Interviewer: The target is an aromatic-ring-hydroxylating dioxygenase from Sphingomonadaceae.

Target sequence: MGVAMTERDEVSMFVRAGDDTSILPGSSLYSEIEALLYREAELMDSHSFDAWLGLWHPDGLYWVPSNGEDIDPRESVSIIYERYPQIEDRIFRLKDKRMHSQSPKSRLIRIVSNITASASGPADILAFSTFILGEVRGAEQQSLFGRAAHRLRREADGLRILGKKVYLIANDSPMRNVTFLL

Starting minibinder sequence: MKILKAIIENANVGGDLAGFPADINERMKKLNLPEDVEAWFSLFAADDDGNIFDAEVTLIQPDNEKADKIIEKVIKVLEALAKKYKGTLFTEIE

Folding the sequences together gives this model.
């Protein structure tokens, strides 16, 4: 969405501030973050669309940039740049296609690693990770490599995804469309 | 506010996931839209093989005398994209 300072503030949600406090491996909070990211990966790989959507905060922003990692979404089209209502619509479409498609379904496995995290203000966590994803569909196989940034909001019943940015390192090269959750 | 909602259904992109957004960006930048005009794009896979996209666009701007002309310019860009990628354009103004 191309707007003035408000939209630039949205993308800044994926940038660690210099004074944010690190959340170190071994702490209970780090373990909670790790568990959430691994659960998300499991849900994405199993095409558990409703459960995956349930991880989101209703003010969520889902961003998969194209042709660069730090593009300005006001000036450059992304593969995905969606607020929660559009995320719901995407899930509806994925469920409908899966229900009615005659093509083989993607079999997925992804590894999430290199998790670093910091407290970002009083209620938020900014977590960075890398991932490797394998996909097999019919006789075709591909691998995708990327980095993810998750902004997580503490709620009464746990952490919710307030923002997710997925950088695919091949996003400026010929690449088939991704027909599954990133 | 005056809102254009549009979708290019079944755009045939082939295996060029990076090229389609880049083409859209190039054409939209040539319009030199005012700073108070917002354009949101969202791309959805429309087939299982990942060669066909639906491209949704929401254009939001102040409801003033310029709005209709801006919408007209954007629709012409979307028509050209739909033609190039053999998709079908649908529009709605709110």
């Amino acid at each position: 969405m191309g707007v003035a300072m408000t939209e630039r503030d949205e993308v800044s949600m994926f940038v660690r501030a210099g004074d944010d406090t690190s959340i170190l491996p071994g702490s209970s909070l780090y373990s909670e973050i790790e568990a959430l990211l691994y659960r998300e990966a499991e849900l994405m790989d199993s095409h558990s669309f409703d459960a995956w959507l349930g991880l989101w905060h209703p003010d969520g922003l889902y961003w998969v940039p194209s042709n660069g990692e730090d593009i300005d979404p006001r000036e450059s089209v992304s593969i995905i740049y969606e607020r929660y209502p559009q995320i719901e619509d995407r899930i509806f479409r994925l469920k409908d296609k899966r229900m009615h498609s005659q093509s083989p379904k993607s079999r997925l496995i992804r590894i999430v690693s290199n998790i670093t995290a910091s407290a970002s203000g009083p209620a938020d966590i900014l977590a960075f990770s890398t991932f490797i994803l394998g996909e097999v569909r019919g006789a075709e196989q591909q691998s995708l490599f990327g980095r993810a940034a998750h902004r997580l909001r503490r709620e009464a019943d746990g952490l919710r995804i307030l923002g997710k940015k997925v950088y695919l390192i091949a996003n400026d090269s010929p690449m088939r469309n991704v027909t599954f959750l990133l | 506010m005056k809102i254009l909602k549009a979708i290019i259904e079944n755009a045939n992109v082939g295996g060029d996931l990076a090229g389609f957004p880049a083409d859209i960006n190039e054409r939209m930048k040539k319009l030199n839209l005012p700073e108070d005009v917002e354009a949101w794009f969202s791309l959805f896979a429309a087939d299982d093989d990942g060669n066909i996209f639906d491209a949704e666009v929401t254009l939001i701007q102040p409801d003033n005398e310029k709005a209709d002309k801006i919408i007209e310019k954007v629709i012409k860009v979307l028509e050209a994209l739909a033609k190039k990628y053999k998709g079908t354009l649908f529009t709605e103004i709110e």

Designer: Every structure and change in binding discussed here is computed, not measured.

Interviewer: How does the first candidate rate, with binder glutamate 38 to leucine and alanine 45 to tyrosine?

Designer: Harmful, by prediction, so the starting design remains the current lead. Both positions lie on the binder's second strand, where Glu38 rests against target Gly2 and Val3, and Ala45 touches target Thr179 and makes a backbone hydrogen bond to target Lys97. Tyrosine may be too bulky there, but the candidate has no reliable bound arrangement, and either substitution could be responsible.

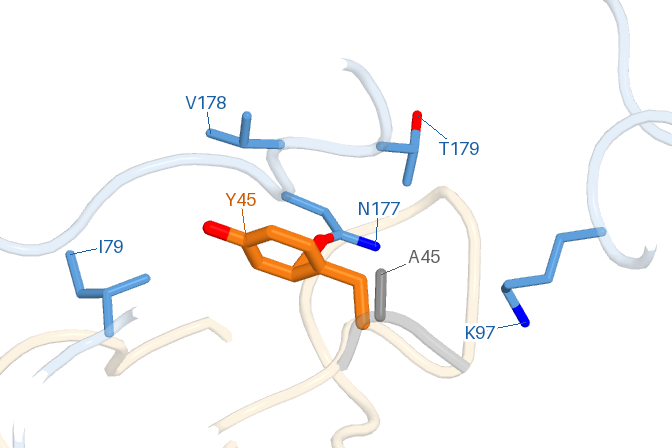
Binder alanine 45 to tyrosine, with the old side chain gray, the new one orange, and target residues, including Lys97 and Thr179, blue. Here and below, any dashes link polar atoms that lie close in one sampled model; the text follows the consensus of the predictions, so the two can differ.

Interviewer: What happens to affinity with isoleucine 7 to arginine?

Designer: Predicted affinity holds about steady, and the substitution is not kept. On the binder's first strand, either side chain only grazes target Arg93. Contacts appear elsewhere, including a backbone hydrogen bond between binder Leu43 and target Ile79, without a clear benefit.

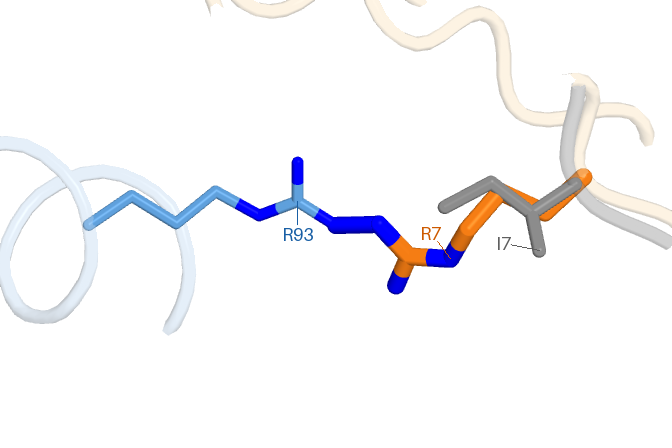
Binder isoleucine 7 to arginine, beside target Arg93.

Interviewer: Does asparagine 25 to arginine, with aspartate 49 to proline, outperform the current lead?

Designer: No, it is predicted to underperform. Asn25, on the binder's first helix, lies against target Ser76 and Val77 and hydrogen-bonds to the latter's backbone. The backbone of binder loop residue Asp49 bonds to target Arg176. Arginine could crowd the first site and proline could distort the second, but the modelled placement is too uncertain to tell.

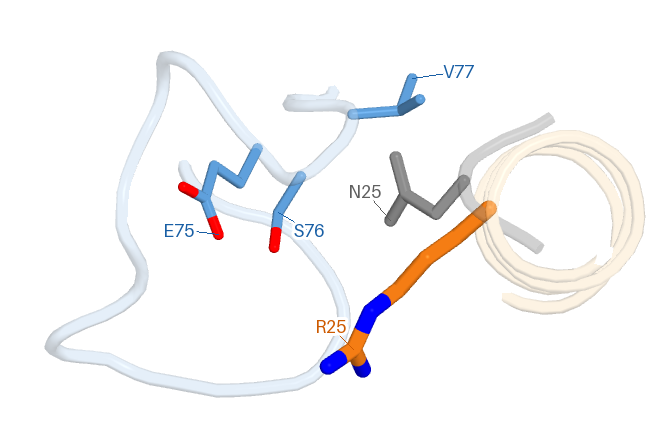
Binder asparagine 25 to arginine, with target Glu75, Ser76 and Val77.

Interviewer: Do tryptophan 40 to histidine and phenylalanine 53 to tyrosine enhance binding?

Designer: No, predicted binding is about the same, so neither is kept. On the binder's second strand, Trp40 sits against target Met1 and Tyr81. Histidine retains Tyr81, meets target Arg74 and hydrogen-bonds to the backbone of target Pro73. On the third strand, Tyr53 only brushes target Asn177, where phenylalanine packed. The binder shifts, gaining hydrogen bonds to target Ile79 and Tyr81 but losing its backbone bonds to Lys97, so the changes may cancel.

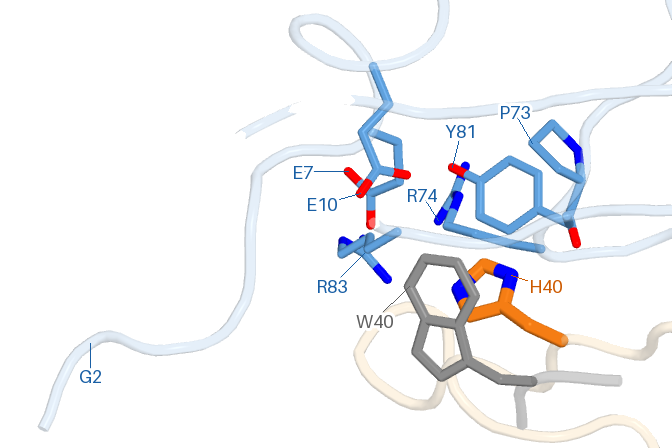
Binder tryptophan 40 to histidine, with target Pro73, Arg74 and Tyr81.

Interviewer: What is the effect of alanine 18 to lysine?

Designer: Negative, in the prediction. Ala18, on the binder's first helix, fits against target Asp172, and its backbone bonds to target Asn67. Lysine might seem a natural partner for aspartate, yet no dependable complex emerges. A long, positively charged side chain may not suit this spot.

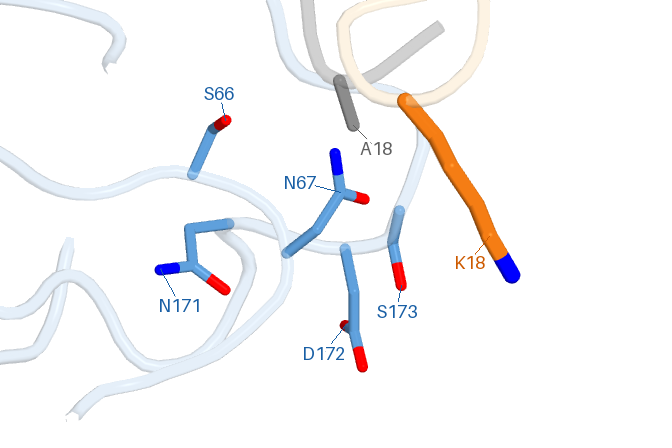
Binder alanine 18 to lysine, near target Asn67 and Asp172.

Interviewer: Rate asparagine 25 to aspartate.

Designer: Most likely neutral for predicted binding, so asparagine stays. Aspartate has nearly the same shape and preserves both the packing against target Ser76 and Val77 and the hydrogen bond to Val77's backbone. This helix position appears to tolerate the charge.

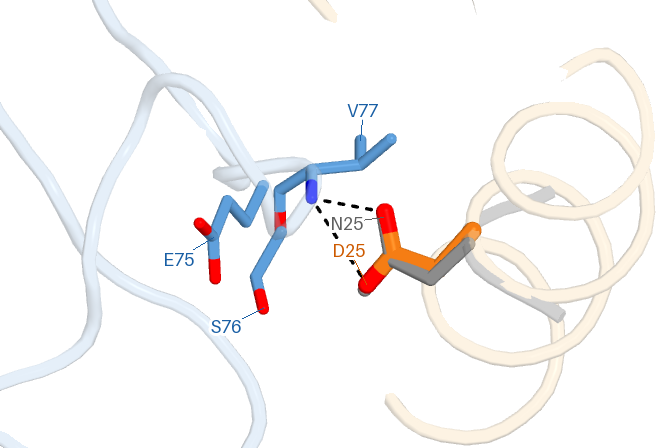
Binder asparagine 25 to aspartate, with target Ser76 and Val77.

Interviewer: What happens to affinity with phenylalanine 44 to glutamate and aspartate 49 to glutamine?

Designer: Computed affinity falls. Phe44, on the binder's second strand, lies against target Arg90 and Arg93. Arginines offer flat surfaces as well as charge, so glutamate may be a poor replacement for a ring. However, loop residue Asp49, whose backbone bonds to target Arg176, changes too, and without a trustworthy model of the complex the cause stays open.

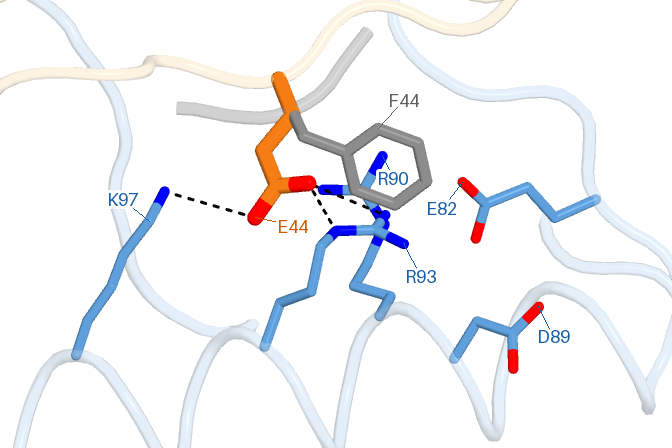
Binder phenylalanine 44 to glutamate, with target Arg90 and Arg93.

Interviewer: Does tryptophan 40 to tyrosine outperform the current lead?

Designer: Yes, by a wide predicted margin, and it becomes the current lead. Tyr40 gives up target Met1, keeps Tyr81 and settles against Pro73 and Arg74. Along the same binder strand, Glu38 now reaches target Arg74, while Ser42 touches target Tyr81 and hydrogen-bonds to its backbone. Binder Glu56 also escapes the like charge of target Asp89. An aromatic ring well seated in this patch plausibly helps the whole strand fit.

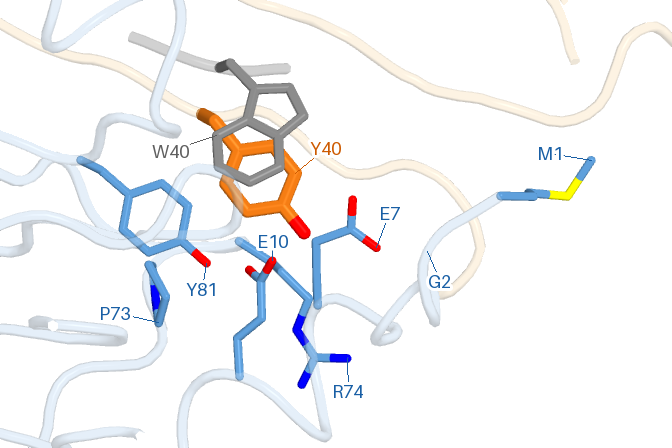
Binder tryptophan 40 to tyrosine, with target Met1, Pro73, Arg74 and Tyr81.

Interviewer: Do aspartate 16 to histidine and alanine 22 to lysine enhance binding?

Designer: No, they greatly reduce predicted binding. In a binder loop, His16 presses on target Pro174, and on the first helix Lys22 presses on target Asn67, where the old residues made only glancing contact. Elsewhere, binder Ser42 loses its packing against target Tyr81, and binder Asp49 loses a salt bridge to target Arg137. The new contacts may come at the expense of more useful ones.

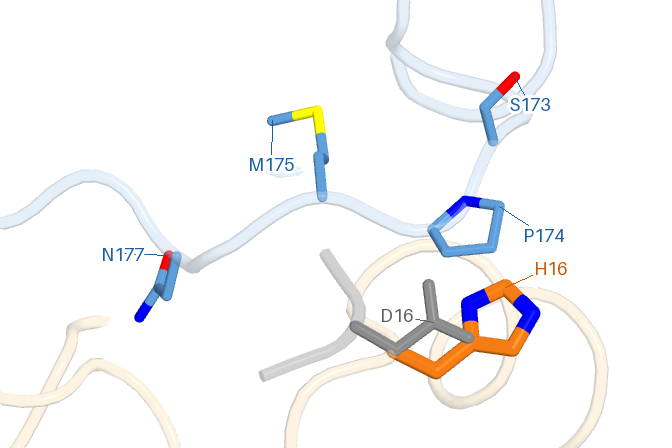
Binder aspartate 16 to histidine, with target Pro174, Met175 and Asn177.

Interviewer: What about tyrosine 40 to leucine with alanine 45 to serine?

Designer: Negative, with a large predicted loss. Leu40 touches target Glu7 and Tyr81 but leaves Pro73 and Arg74. Ser45 trades a backbone bond to target Lys97 for a hydrogen bond to Asn177. Binder Ser42 loses its hold on target Tyr81, and binder Glu38 moves from target Arg74 to a salt bridge with Arg83. Losing the contacts that came with tyrosine probably hurts, though serine may contribute.

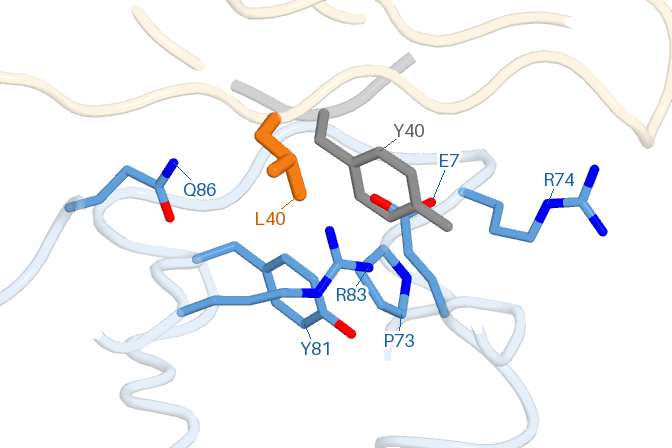
Binder tyrosine 40 to leucine, with target Glu7, Pro73, Arg74 and Tyr81.

Interviewer: Rate proline 21 to isoleucine.

Designer: Beneficial, by prediction, and it joins Tyr40 in the current lead. On the binder's first helix, proline touches target Ser66 and Val77, while isoleucine keeps only Val77. Binder Leu43 now also meets that valine, and binder Asp48 gains a salt bridge to target Lys97 and packing against Arg137. The helix gives up contacts with target Asn67, Ser76 and Met175, but a better hydrophobic fit around Val77 may outweigh them.

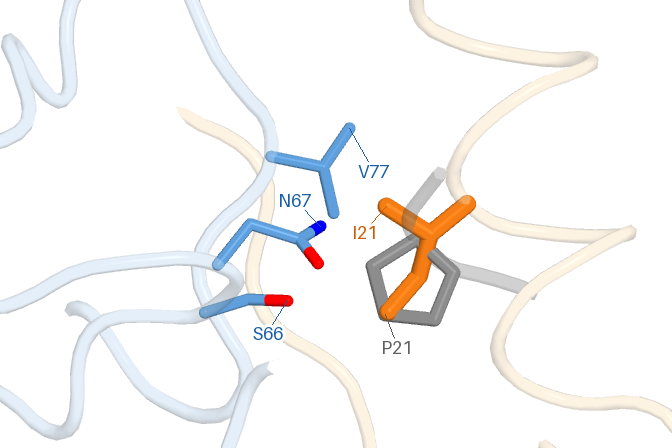
Binder proline 21 to isoleucine, with target Ser66, Asn67 and Val77.

Interviewer: What happens to affinity with isoleucine 21 to leucine?

Designer: Predicted affinity falls sharply, so isoleucine stays. Leucine still touches target Val77, but binder Leu43 loses that valine and binder Ser42 loses target Ile80. These side chains are isomers that branch at different carbons, which suggests that exact shape here influences how the second strand sits.

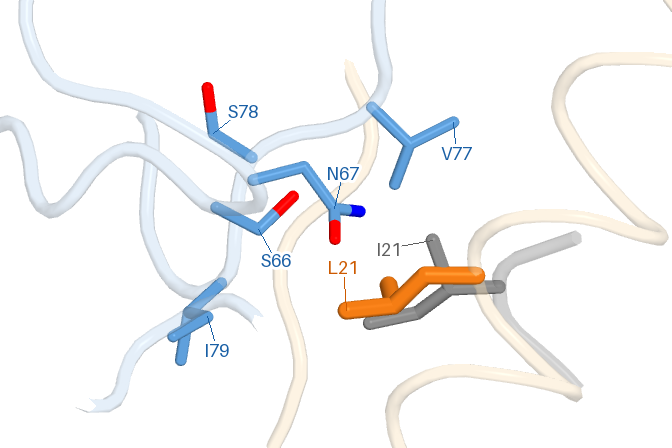
Binder isoleucine 21 to leucine, with target Val77, Ser78 and Ile79.

Interviewer: Does tyrosine 40 to tryptophan, with phenylalanine 53 to threonine, outperform the current lead?

Designer: No, they are predicted to perform alike, and the lead stands. This time tryptophan covers target Pro73, Arg74 and Tyr81, as tyrosine does, and adds Glu10. Thr53 hydrogen-bonds to target Asn177, which phenylalanine now only skims, while binder Asp48 loses its packing and salt bridge with target Arg137. Tryptophan may serve once it occupies the same patch, or threonine may be compensating.

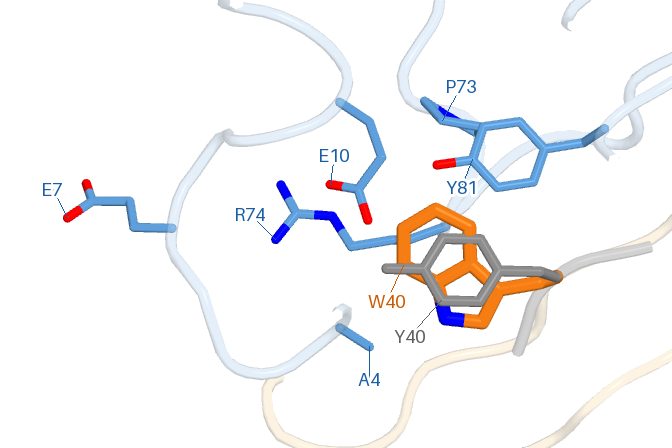
Binder tyrosine 40 to tryptophan, with target Glu10, Pro73, Arg74 and Tyr81.

Interviewer: Do leucine 43 to tyrosine and aspartate 48 to tryptophan enhance binding?

Designer: No, modelled binding is far weaker. Leu43, on the binder's second strand, nestles against target Val77 and Ile79, with backbone bonds to Ile79 and Arg90. In the following loop, Asp48 forms salt bridges with target Lys97 and Arg137 and a hydrogen bond with Ser103. The candidate cannot be placed reliably. Tyrosine may overfill a snug site, and tryptophan removes a complementary charge, but their effects cannot be separated.

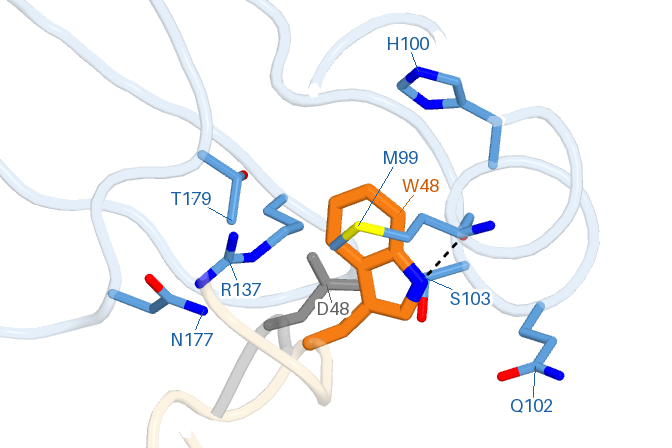
Binder aspartate 48 to tryptophan, with target Ser103 and Arg137.

Interviewer: What is the effect of glutamate 56 to aspartate?

Designer: Neutral, as computed, so glutamate stays. On the binder's third strand, the shorter acid exchanges packing and a hydrogen bond with target Gln86 for a salt bridge with target Arg93. Both acids sit near the like charge of target Glu82, and the trade looks even.

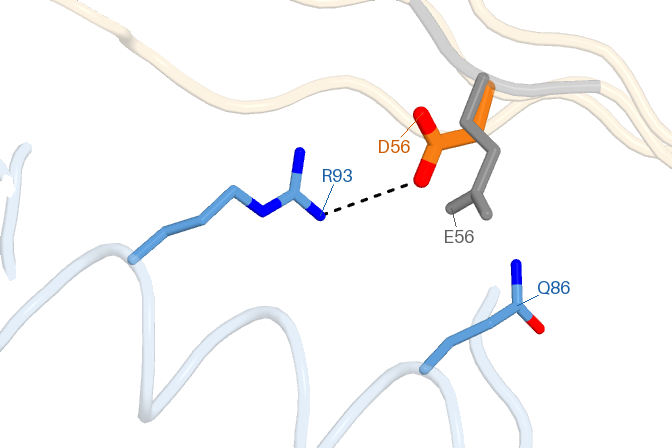
Binder glutamate 56 to aspartate, with target Gln86 and Arg93.

Interviewer: Rate phenylalanine 44 to alanine with aspartate 47 to leucine.

Designer: Very harmful to predicted binding. Phe44 spans target Arg90, Arg93 and Leu94, whereas alanine scarcely reaches the arginines. In the binder loop, Leu47 touches target Arg98 but lacks aspartate's backbone bonds to target Lys97 and Asn177. Binder Asp48 also loses its salt bridge to Lys97 and its packing against target Arg137. Lost ring packing and a disturbed loop could both contribute.

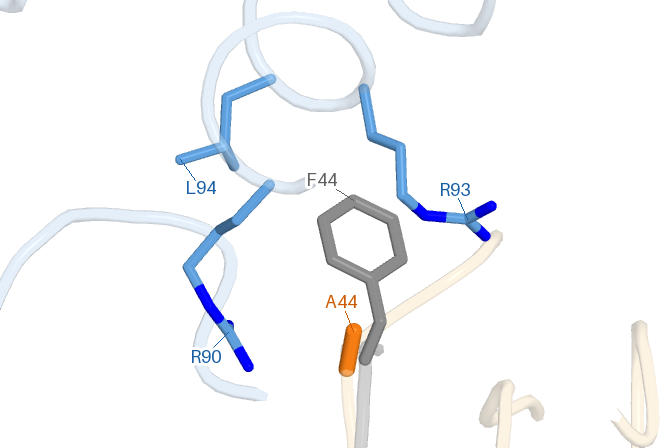
Binder phenylalanine 44 to alanine, with target Arg90, Arg93 and Leu94.

Interviewer: What happens to affinity with isoleucine 7 to arginine and alanine 18 to glutamate?

Designer: Predicted affinity rises, and both enter the current lead. Where isoleucine only grazed target Arg93, Arg7 forms a salt bridge with target Asp89, despite Arg93's nearby positive charge. Ala18 has no steady contact by this stage, and Glu18 only brushes target Asp172, Ser173 and Pro174. The bridge is a tempting explanation, but arginine alone made little difference in the starting design, so the gain may depend on glutamate or the intervening substitutions.

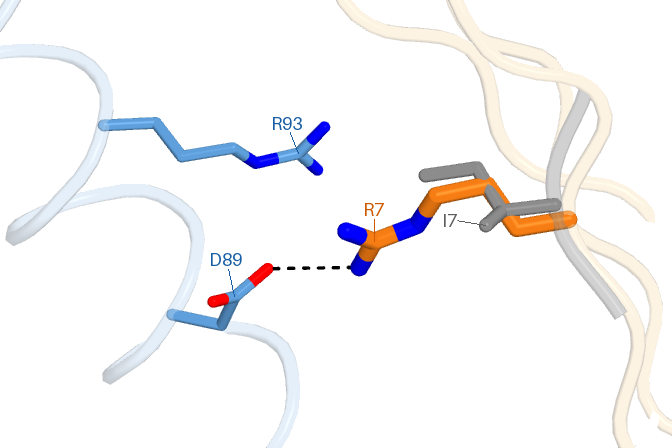
Binder isoleucine 7 to arginine, with target Asp89 and Arg93.

Interviewer: Which design ranks best overall?

Designer: That candidate, which is predicted to bind far better than the start. It carries isoleucine 7 to arginine, alanine 18 to glutamate, proline 21 to isoleucine and tryptophan 40 to tyrosine.

Its sequence: MKILKARIENANVGGDLEGFIADINERMKKLNLPEDVEAYFSLFAADDDGNIFDAEVTLIQPDNEKADKIIEKVIKVLEALAKKYKGTLFTEIE

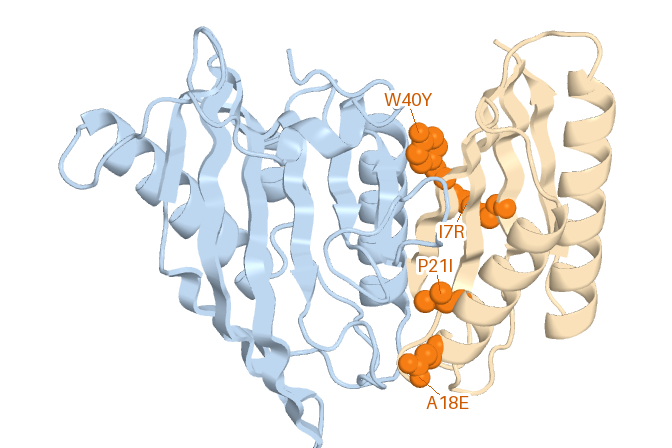
The whole final complex, with the target pale blue, the binder pale orange, and side chains that differ from the start as orange spheres.

Interviewer: What does this target want from a binder?

Designer: The predictions favor an interface built on the binder's second strand. Position 40 suits an aromatic ring against target Pro73, Arg74 and Tyr81, with tyrosine the best supported. Binder Ser42 and Leu43 hydrogen-bond to the target backbone at Tyr81 and Ile79, and binder Phe44 covers target Arg90, Arg93 and Leu94. From the helix, the beta-branched Ile21 joins binder Ile24, Asn25, Phe41 and Leu43 around target Val77, and position 25 also accepts aspartate.

Around that core, the favored design matches charges: binder Asp48 with target Lys97, binder Asp54 with target Arg93, and binder Arg7 with target Asp89. Either acid serves at binder position 56.

The predictions disfavor leucine at binder position 21 and lysine at 18. Paired substitutions also suggest, less certainly, avoiding loss of the rings at 40 and 44, added bulk at 43 and 45, and replacement of the loop aspartates at 47 to 49.